# Side-chain replacements in a minibinder for dihydroneopterin aldolase

The target is 7,8-dihydroneopterin aldolase from Hyphomicrobiales: MSIETDDVIILKGLAFYGYHGVMPEEGKVGCRFSVDVTCGLDLRAAAKSDDVDETISYEFIFNIVRDAFGEHRFKLLEALAQHIVDRLFEAHEEIDWVQIRVAKPEAPIPVVTGEFAVKLTRQRPDG

The starting design is a 77-residue minibinder: DEELREILDLFVEFAEERDFEILERGENSADALRRDGEDIYYIWASRYGVLVAMYGKNEEKAERILEELFEVMRERR

Here is the predicted structure of the unmutated complex.
Amino acid sequence: MSIETDDVIILKGLAFYGYHGVMPEEGKVGCRFSVDVTCGLDLRAAAKSDDVDETISYEFIFNIVRDAFGEHRFKLLEALAQHIVDRLFEAHEEIDWVQIRVAKPEAPIPVVTGEFAVKLTRQRPDG
Amino acid sequence: DEELREILDLFVEFAEERDFEILERGENSADALRRDGEDIYYIWASRYGVLVAMYGKNEEKAERILEELFEVMRERR
């Protein structure tokens, strides 16, 4: 068995306003969103070499997530989250898996003072 | 396409009025940066979303910037 690693790159706490949602007023007024992304990949070569070409720049991952969030309007948080994951896998083959959390911190749920969120974990699909 | 151009024009106006330096005005989005001592504020706008990020301690100010940006984008339309 090959040696495996639990190495990750994390982008946490991305705060957006956007127009995603099923309710008609969500598409007109918009609301807050929070996005957290964790990308699994092997970072051992970069850690030894200190070579930027052996890792994925935080800025590159941030730009993909940011652009994907604003690219299309989605009704479901699941669809928005899956779209961001798809764009991350498409952009960089080194990413083995992605975990993403998309939340509405101000969800209109009368019994909850917190947030409503989806969390997806996806392995890179094999060909 | 004219609506997106107006959104990005309003974003640039907002940024310049508040002493942000425009980093890029692209076809589909724009971004800008402002430094206040140790705090750095980043703003970005597109057709379907806006974002504010910061490096530093003043999360309350970052929240106010995000709310003001969103309000300007909504009202000018």

The site combines a target strand, Ala15 to Gly18, with a helix carrying Phe62, Arg66 and Gly70. The binder's fourth strand pairs with that strand at target Tyr17, its third strand lies against the helix, and the loop between them reaches target His72 and Arg73. From the binder's second helix, Glu63 and Glu67 form salt bridges with target Arg32.

All structures here are modelled, so every effect on binding is a prediction. Each mutant is compared with the parent sequence, meaning the best design at that point.

## Tryptophan 44 to glutamine

Replacing tryptophan 44 with glutamine is predicted to be very harmful. In the parent sequence, this third-strand residue rests against target Phe16 and Arg66; the mutant has no reliable docked position. Glutamine probably cannot supply the broad, flat surface that an indole offers to a phenyl ring and an arginine side chain.

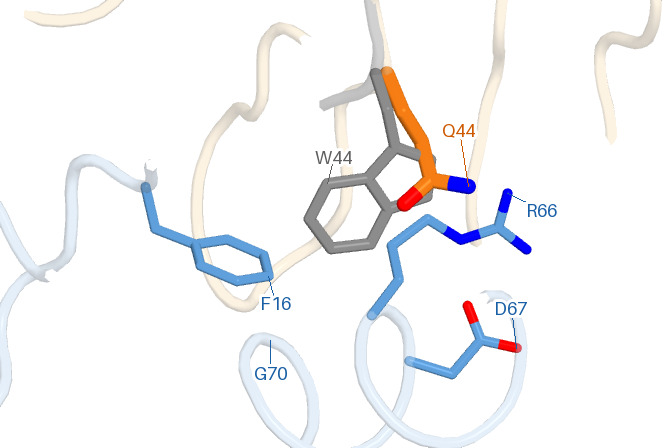
Tryptophan 44 to glutamine, overlaid on the parent's pose, with the old side chain gray, the new one orange and target Phe16, Arg66, Asp67 and Gly70 blue. The close-ups each come from a single predicted structure, whose polar contacts are dashed; the text goes by what most predictions agree on, which may be fewer bonds.

## Tryptophan 44 to tyrosine

With tyrosine in place of tryptophan 44, predicted binding is sharply reduced. The packing against target Phe16 and Arg66 again gives way to an uncertain placement. An aromatic ring is apparently not enough, and the size or shape of the indole seems to matter.

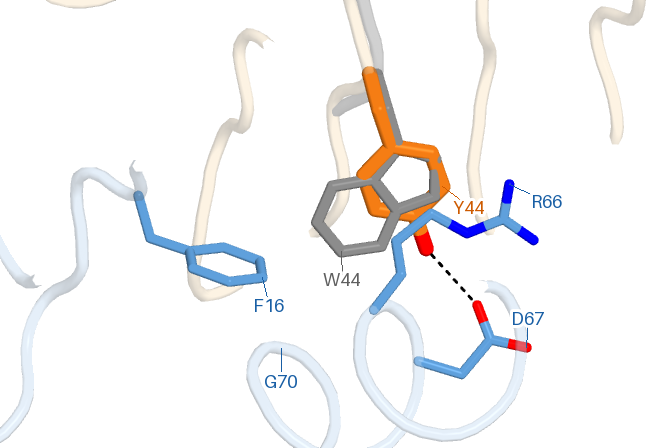
Tryptophan 44 to tyrosine, beside target Phe16, Arg66, Asp67 and Gly70.

## Glycine 49 to phenylalanine

Changing glycine 49 to phenylalanine is expected to hurt. This fourth-strand glycine just grazes target Tyr17, Gly18, Phe69 and Gly70, where the target's strand and helix meet. The mutant does not dock convincingly, perhaps because that junction leaves no room for a side chain.

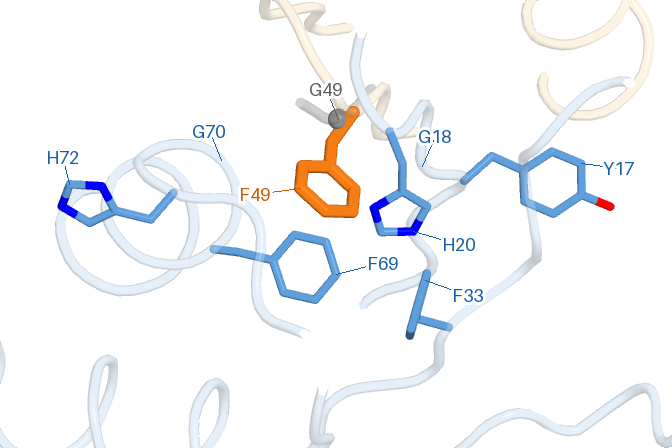
Glycine 49 to phenylalanine, among target residues including Tyr17, Gly18, Phe69 and Gly70.

## Isoleucine 40 to glutamine and valine 52 to tyrosine

The modelled interface improves when isoleucine 40 becomes glutamine and valine 52 becomes tyrosine. Position 40, on the third strand, makes no lasting target contact in either form. On the fourth strand, Val52 only brushes target Ala15, whereas Tyr52 packs against it, pairs with its backbone and hydrogen-bonds to target Arg32. Binder Trp44 also gains contact with target Asp67.

Longer strand pairing is a plausible explanation, though neither replacement is tested alone. Both enter the parent sequence.

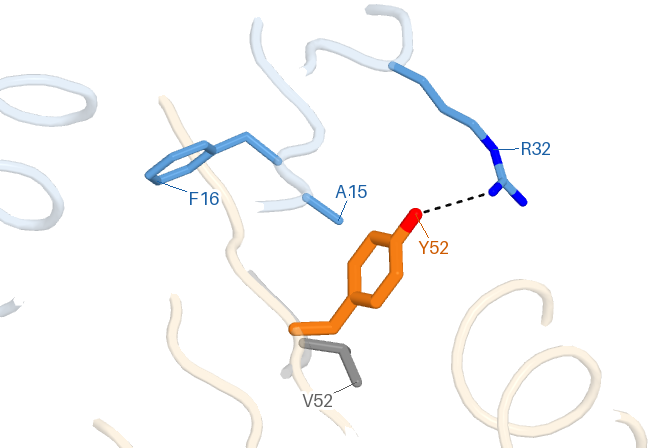
Valine 52 to tyrosine, with target Ala15, Phe16 and Arg32.

## Tyrosine 42 to leucine and tyrosine 48 to glutamine

Taking tyrosine 42 to leucine and tyrosine 48 to glutamine is expected to hurt badly. On the third strand, Tyr42 lies against target Phe62 and hydrogen-bonds to target Arg66. In the binder's loop, Tyr48 covers target Gly70 through Arg73 and makes backbone hydrogen bonds with target Tyr19 and Gly70. With both rings gone, no dependable complex emerges, and the loss cannot be divided between them.

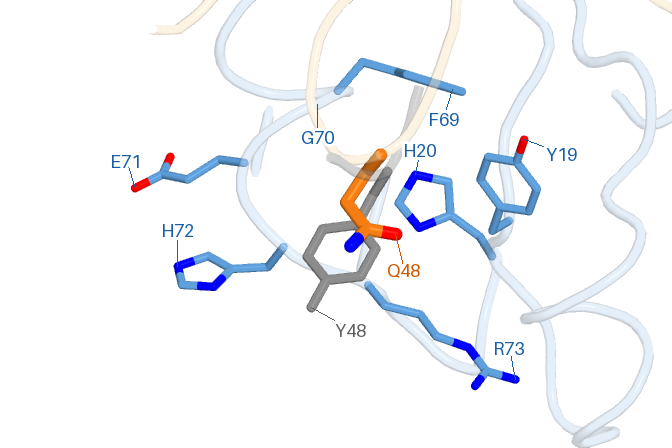
Tyrosine 48 to glutamine, near target Tyr19, His20 and Phe69 through Arg73.

## Tryptophan 44 to tyrosine and tyrosine 48 to asparagine

Predicted binding is greatly reduced by tryptophan 44 to tyrosine together with tyrosine 48 to asparagine. The original rings cover target Arg66, Asp67 and Gly70 through Arg73, and the mutant finds no clear binding mode. Since Tyr44 was already very unfavorable alone, this says little about the asparagine.

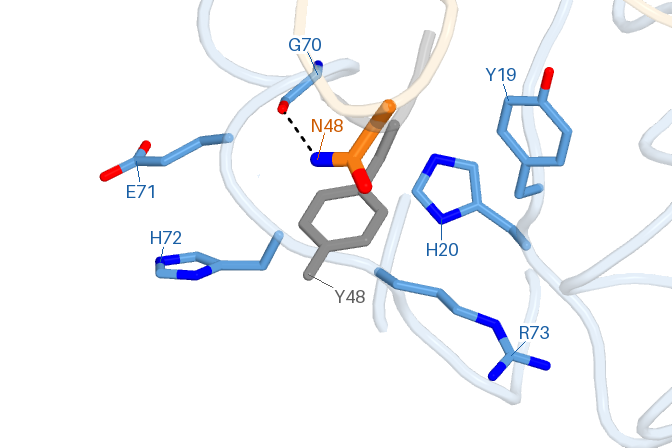
Tyrosine 48 to asparagine, with target Tyr19, His20 and Gly70 through Arg73.

## Tyrosine 42 to glutamate

The single replacement of tyrosine 42 with glutamate is predicted to be highly harmful. A carboxylate might seem a good partner for target Arg66, to which the tyrosine hydrogen-bonds, but the mutant cannot be placed reliably. Glutamate probably makes a poor neighbor for target Phe62, and binder Asp31 already offers the arginine a salt bridge.

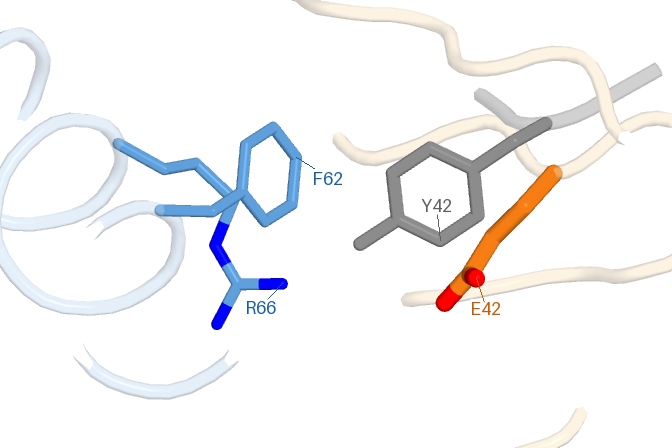
Tyrosine 42 to glutamate, beside target Phe62 and Arg66.

## Glycine 49 to asparagine and arginine 77 to tyrosine

When glycine 49 becomes asparagine and arginine 77 becomes tyrosine, the modelled interface deteriorates severely. Gly49 lightly touches target Tyr17 through Tyr19, Phe69 and Gly70, while the binder's terminal Arg77 leans on target Tyr19 and Lys28. The mutant has no well-defined pose. Crowding at position 49 would agree with the phenylalanine result, but the terminal replacement may also contribute.

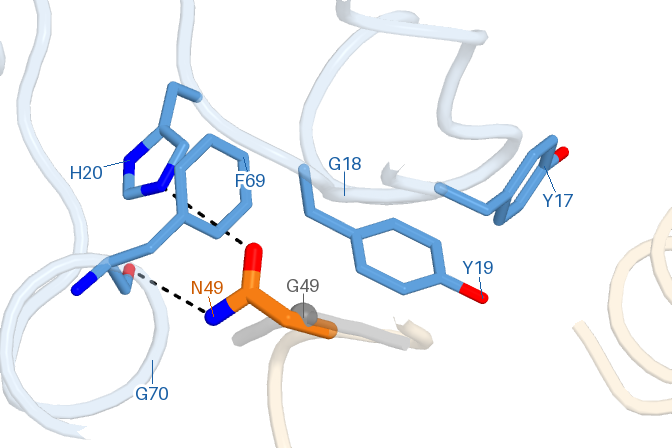
Glycine 49 to asparagine, with target Tyr17 through His20, Phe69 and Gly70.

## Arginine 47 to histidine and tyrosine 48 to methionine

Two loop replacements, arginine 47 to histidine and tyrosine 48 to methionine, are together predicted to be harmful. Position 47 only skims the target either way. Met48 packs against target Tyr19, Gly70 and Arg73, but lacks the tyrosine's backbone hydrogen bonds and its contacts with target Glu71 and His72.

Binder Trp44 and Ser46 also lose their packing against target Asp67 and Gly70, respectively, although binder Arg77 gains a hydrogen bond to the backbone of target Gly27. The pattern suggests a loop seated less snugly on the helix end.

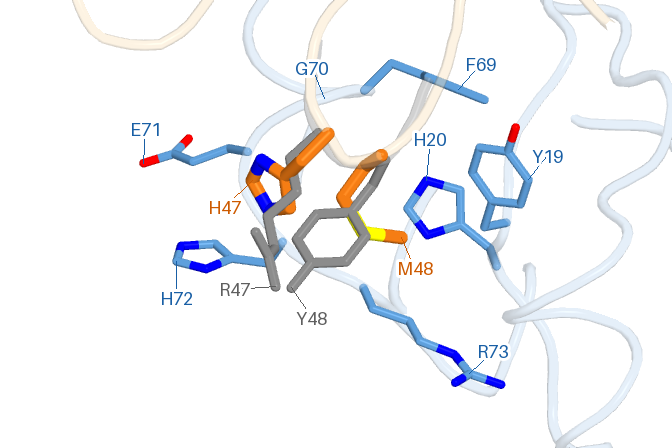
Arginine 47 to histidine and tyrosine 48 to methionine, near target Tyr19, His20 and Phe69 through Arg73.

## Valine 50 to isoleucine

Changing valine 50 to isoleucine is expected to help. This fourth-strand position keeps its backbone hydrogen bond with target Tyr17 and now packs against that residue too. Binder Tyr52 picks up target Phe16, while binder Ser46 loses its hydrogen bond to target Gly70. Isoleucine retains the beta branching that suits a strand, and its extra carbon probably improves the fit. Ile50 is carried forward.

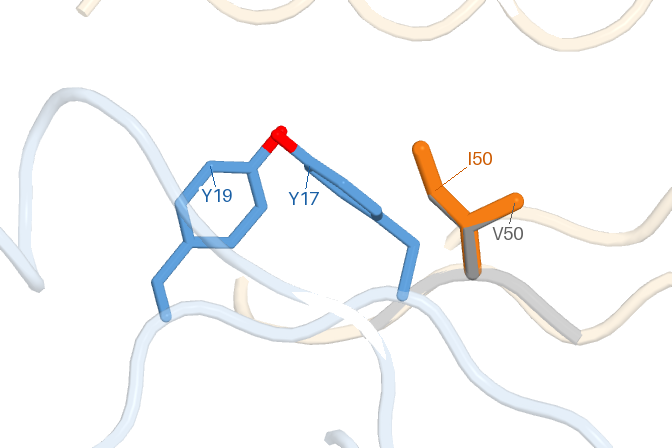
Valine 50 to isoleucine, beside target Tyr17 and Tyr19.

## Aspartate 9 to glutamate and tyrosine 48 to asparagine

With aspartate 9 changed to glutamate and tyrosine 48 to asparagine, predicted binding is much reduced. Position 9, in the first helix, has no persistent target contact before or after. Asn48 still hydrogen-bonds to target Tyr19 and Gly70 but no longer covers Glu71.

Farther away, binder Trp44 loses target Asp67, and binder Tyr52 loses target Phe16 and its backbone bond with Ala15, though binder Tyr42 gains packing against target Phe62. The smaller loop residue may shift the whole sheet, but its effect is not isolated.

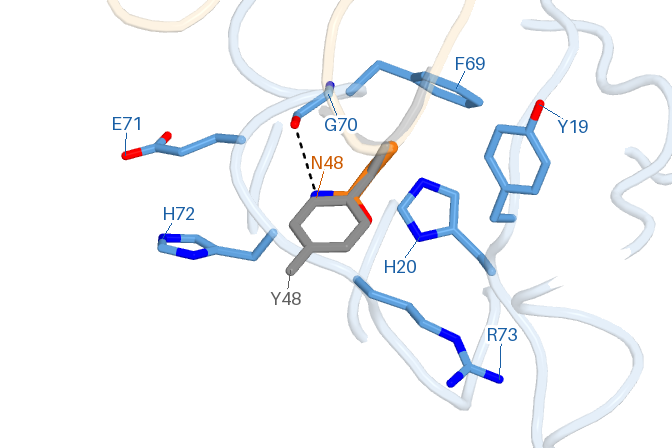
Tyrosine 48 to asparagine, alongside target Tyr19, His20 and Phe69 through Arg73.

## Tyrosine 48 to phenylalanine and isoleucine 50 to valine

Tyrosine 48 to phenylalanine, combined with isoleucine 50 back to valine, is expected to hurt greatly. Phe48 still covers target Gly70 through Arg73 but loses the backbone hydrogen bond with Gly70. Val50 gives up packing against target Tyr17 and binder Tyr52 loses target Phe16, while binder Phe70 gains target Arg32. Undoing the earlier gain probably explains part of the drop, and its size hints that phenylalanine is an imperfect substitute for tyrosine.

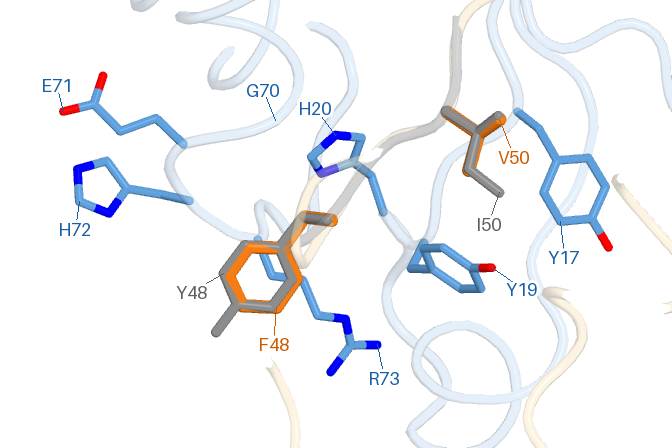
Tyrosine 48 to phenylalanine and isoleucine 50 to valine, with target Tyr17, Tyr19, His20 and Gly70 through Arg73.

## Arginine 35 to tyrosine

The modelled interface deteriorates on replacing arginine 35 with tyrosine. Neither side chain at this second-strand position steadily touches the target. Elsewhere, binder Leu51 loses target Arg66, and target Phe16 gains contact with binder Trp44 while losing Tyr52. These indirect shifts do not clearly explain the result.

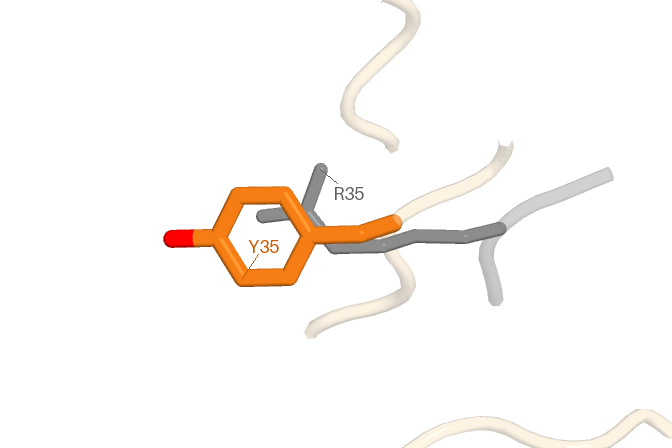
Arginine 35 to tyrosine, with no target residue near enough to show.

## Leucine 51 to alanine

Replacing leucine 51 with alanine is predicted to be helpful. On the fourth strand, leucine contacts target Phe16, Phe62 and Arg66, and alanine keeps Phe16 and Arg66. Binder Tyr42 now packs against target Phe62, and binder Ser46 recovers its hydrogen bond to the backbone of target Gly70. A smaller side chain may let its neighbors settle closer to the helix. Ala51 joins the parent sequence.

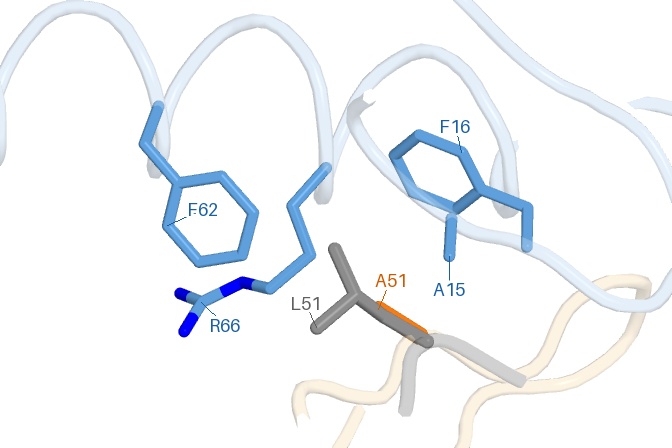
Leucine 51 to alanine, with target Ala15, Phe16, Phe62 and Arg66.

## Tryptophan 44 to tyrosine and tyrosine 48 to aspartate

Pairing tryptophan 44 to tyrosine with tyrosine 48 to aspartate is predicted to be severely harmful. The side chains covering target Arg66, Asp67 and Gly70 through Arg73 both shrink, and no trustworthy docking remains. Either replacement could be responsible.

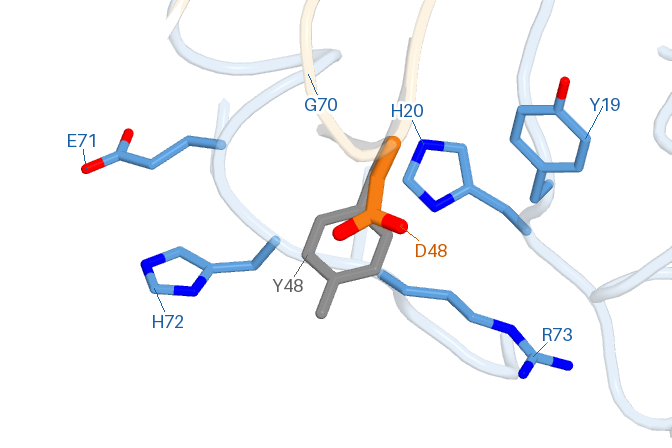
Tyrosine 48 to aspartate in the double mutant, near target Tyr19, His20 and Gly70 through Arg73.

## Tyrosine 48 to aspartate

Tyrosine 48 to aspartate alone leaves predicted binding greatly reduced. Even with Trp44 intact, the binder's placement is uncertain. A short carboxylate presumably cannot span target Gly70 through Arg73 as the ring does, and it may be repelled by target Glu71 despite the nearby arginine.

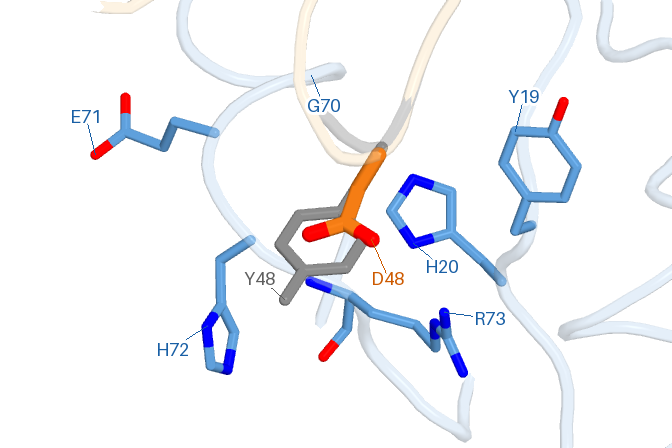
Tyrosine 48 to aspartate, with target Tyr19, His20 and Gly70 through Arg73.

## Isoleucine 50 to phenylalanine

Exchanging isoleucine 50 for phenylalanine is expected to hurt. Phe50 keeps the backbone bond and packing with target Tyr17 and even reaches target Tyr19, so the contacts do not account for the loss. The ring may be too bulky, or the strand may prefer a beta-branched residue.

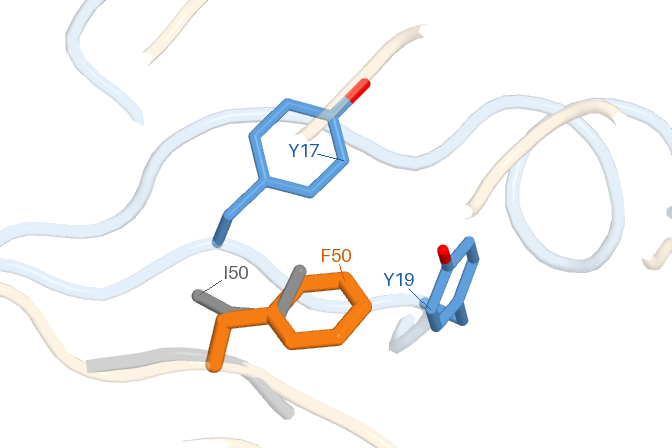
Isoleucine 50 to phenylalanine, beside target Tyr17 and Tyr19.

## The resulting design

The best design carries Gln40, Ile50, Ala51 and Tyr52. Its interface is modelled with confidence, and predicted binding is greatly improved over the start.

Its sequence is: DEELREILDLFVEFAEERDFEILERGENSADALRRDGEDQYYIWASRYGIAYAMYGKNEEKAERILEELFEVMRERR

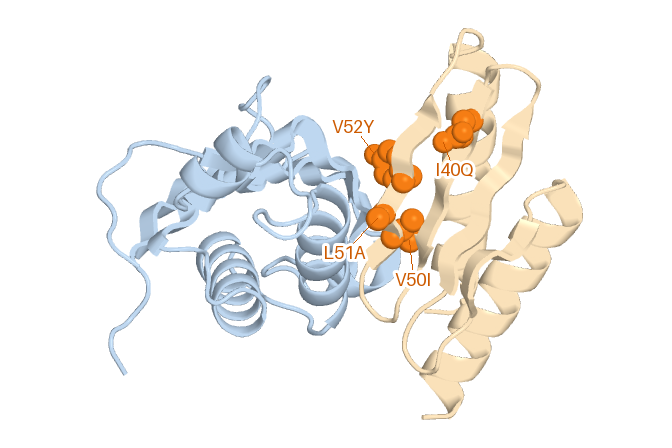
The final complex, with the target pale blue, the binder pale orange and the replaced side chains as orange spheres.

## What this target wants from a binder

The predictions favor aromatic side chains along the target's helix and the loop after it: tyrosine at binder position 42 for target Phe62 and Arg66, tryptophan at 44 for target Arg66 and Asp67, and tyrosine at 48 for target Gly70 through Arg73.

They also favor a binder strand that pairs with target Ala15 and Tyr17, with glycine at 49, isoleucine at 50, a small alanine at 51 and tyrosine at 52, the last introduced only together with Gln40. Around this core, the final model has salt bridges from binder Asp31 to target Arg66 and from binder Glu63 and Glu67 to target Arg32, while binder Phe70 and Arg74 meet target Tyr17. No mutant tests those surrounding positions.

The predictions argue against smaller or acidic substitutes for the aromatics at 42, 44 and 48, a side chain at 49, and a ring at 50. They also favor keeping binder Arg35 over tyrosine, even though it lies off the interface. Added bulk is no guarantee on this surface, where close seating of the binder's sheet appears to matter more.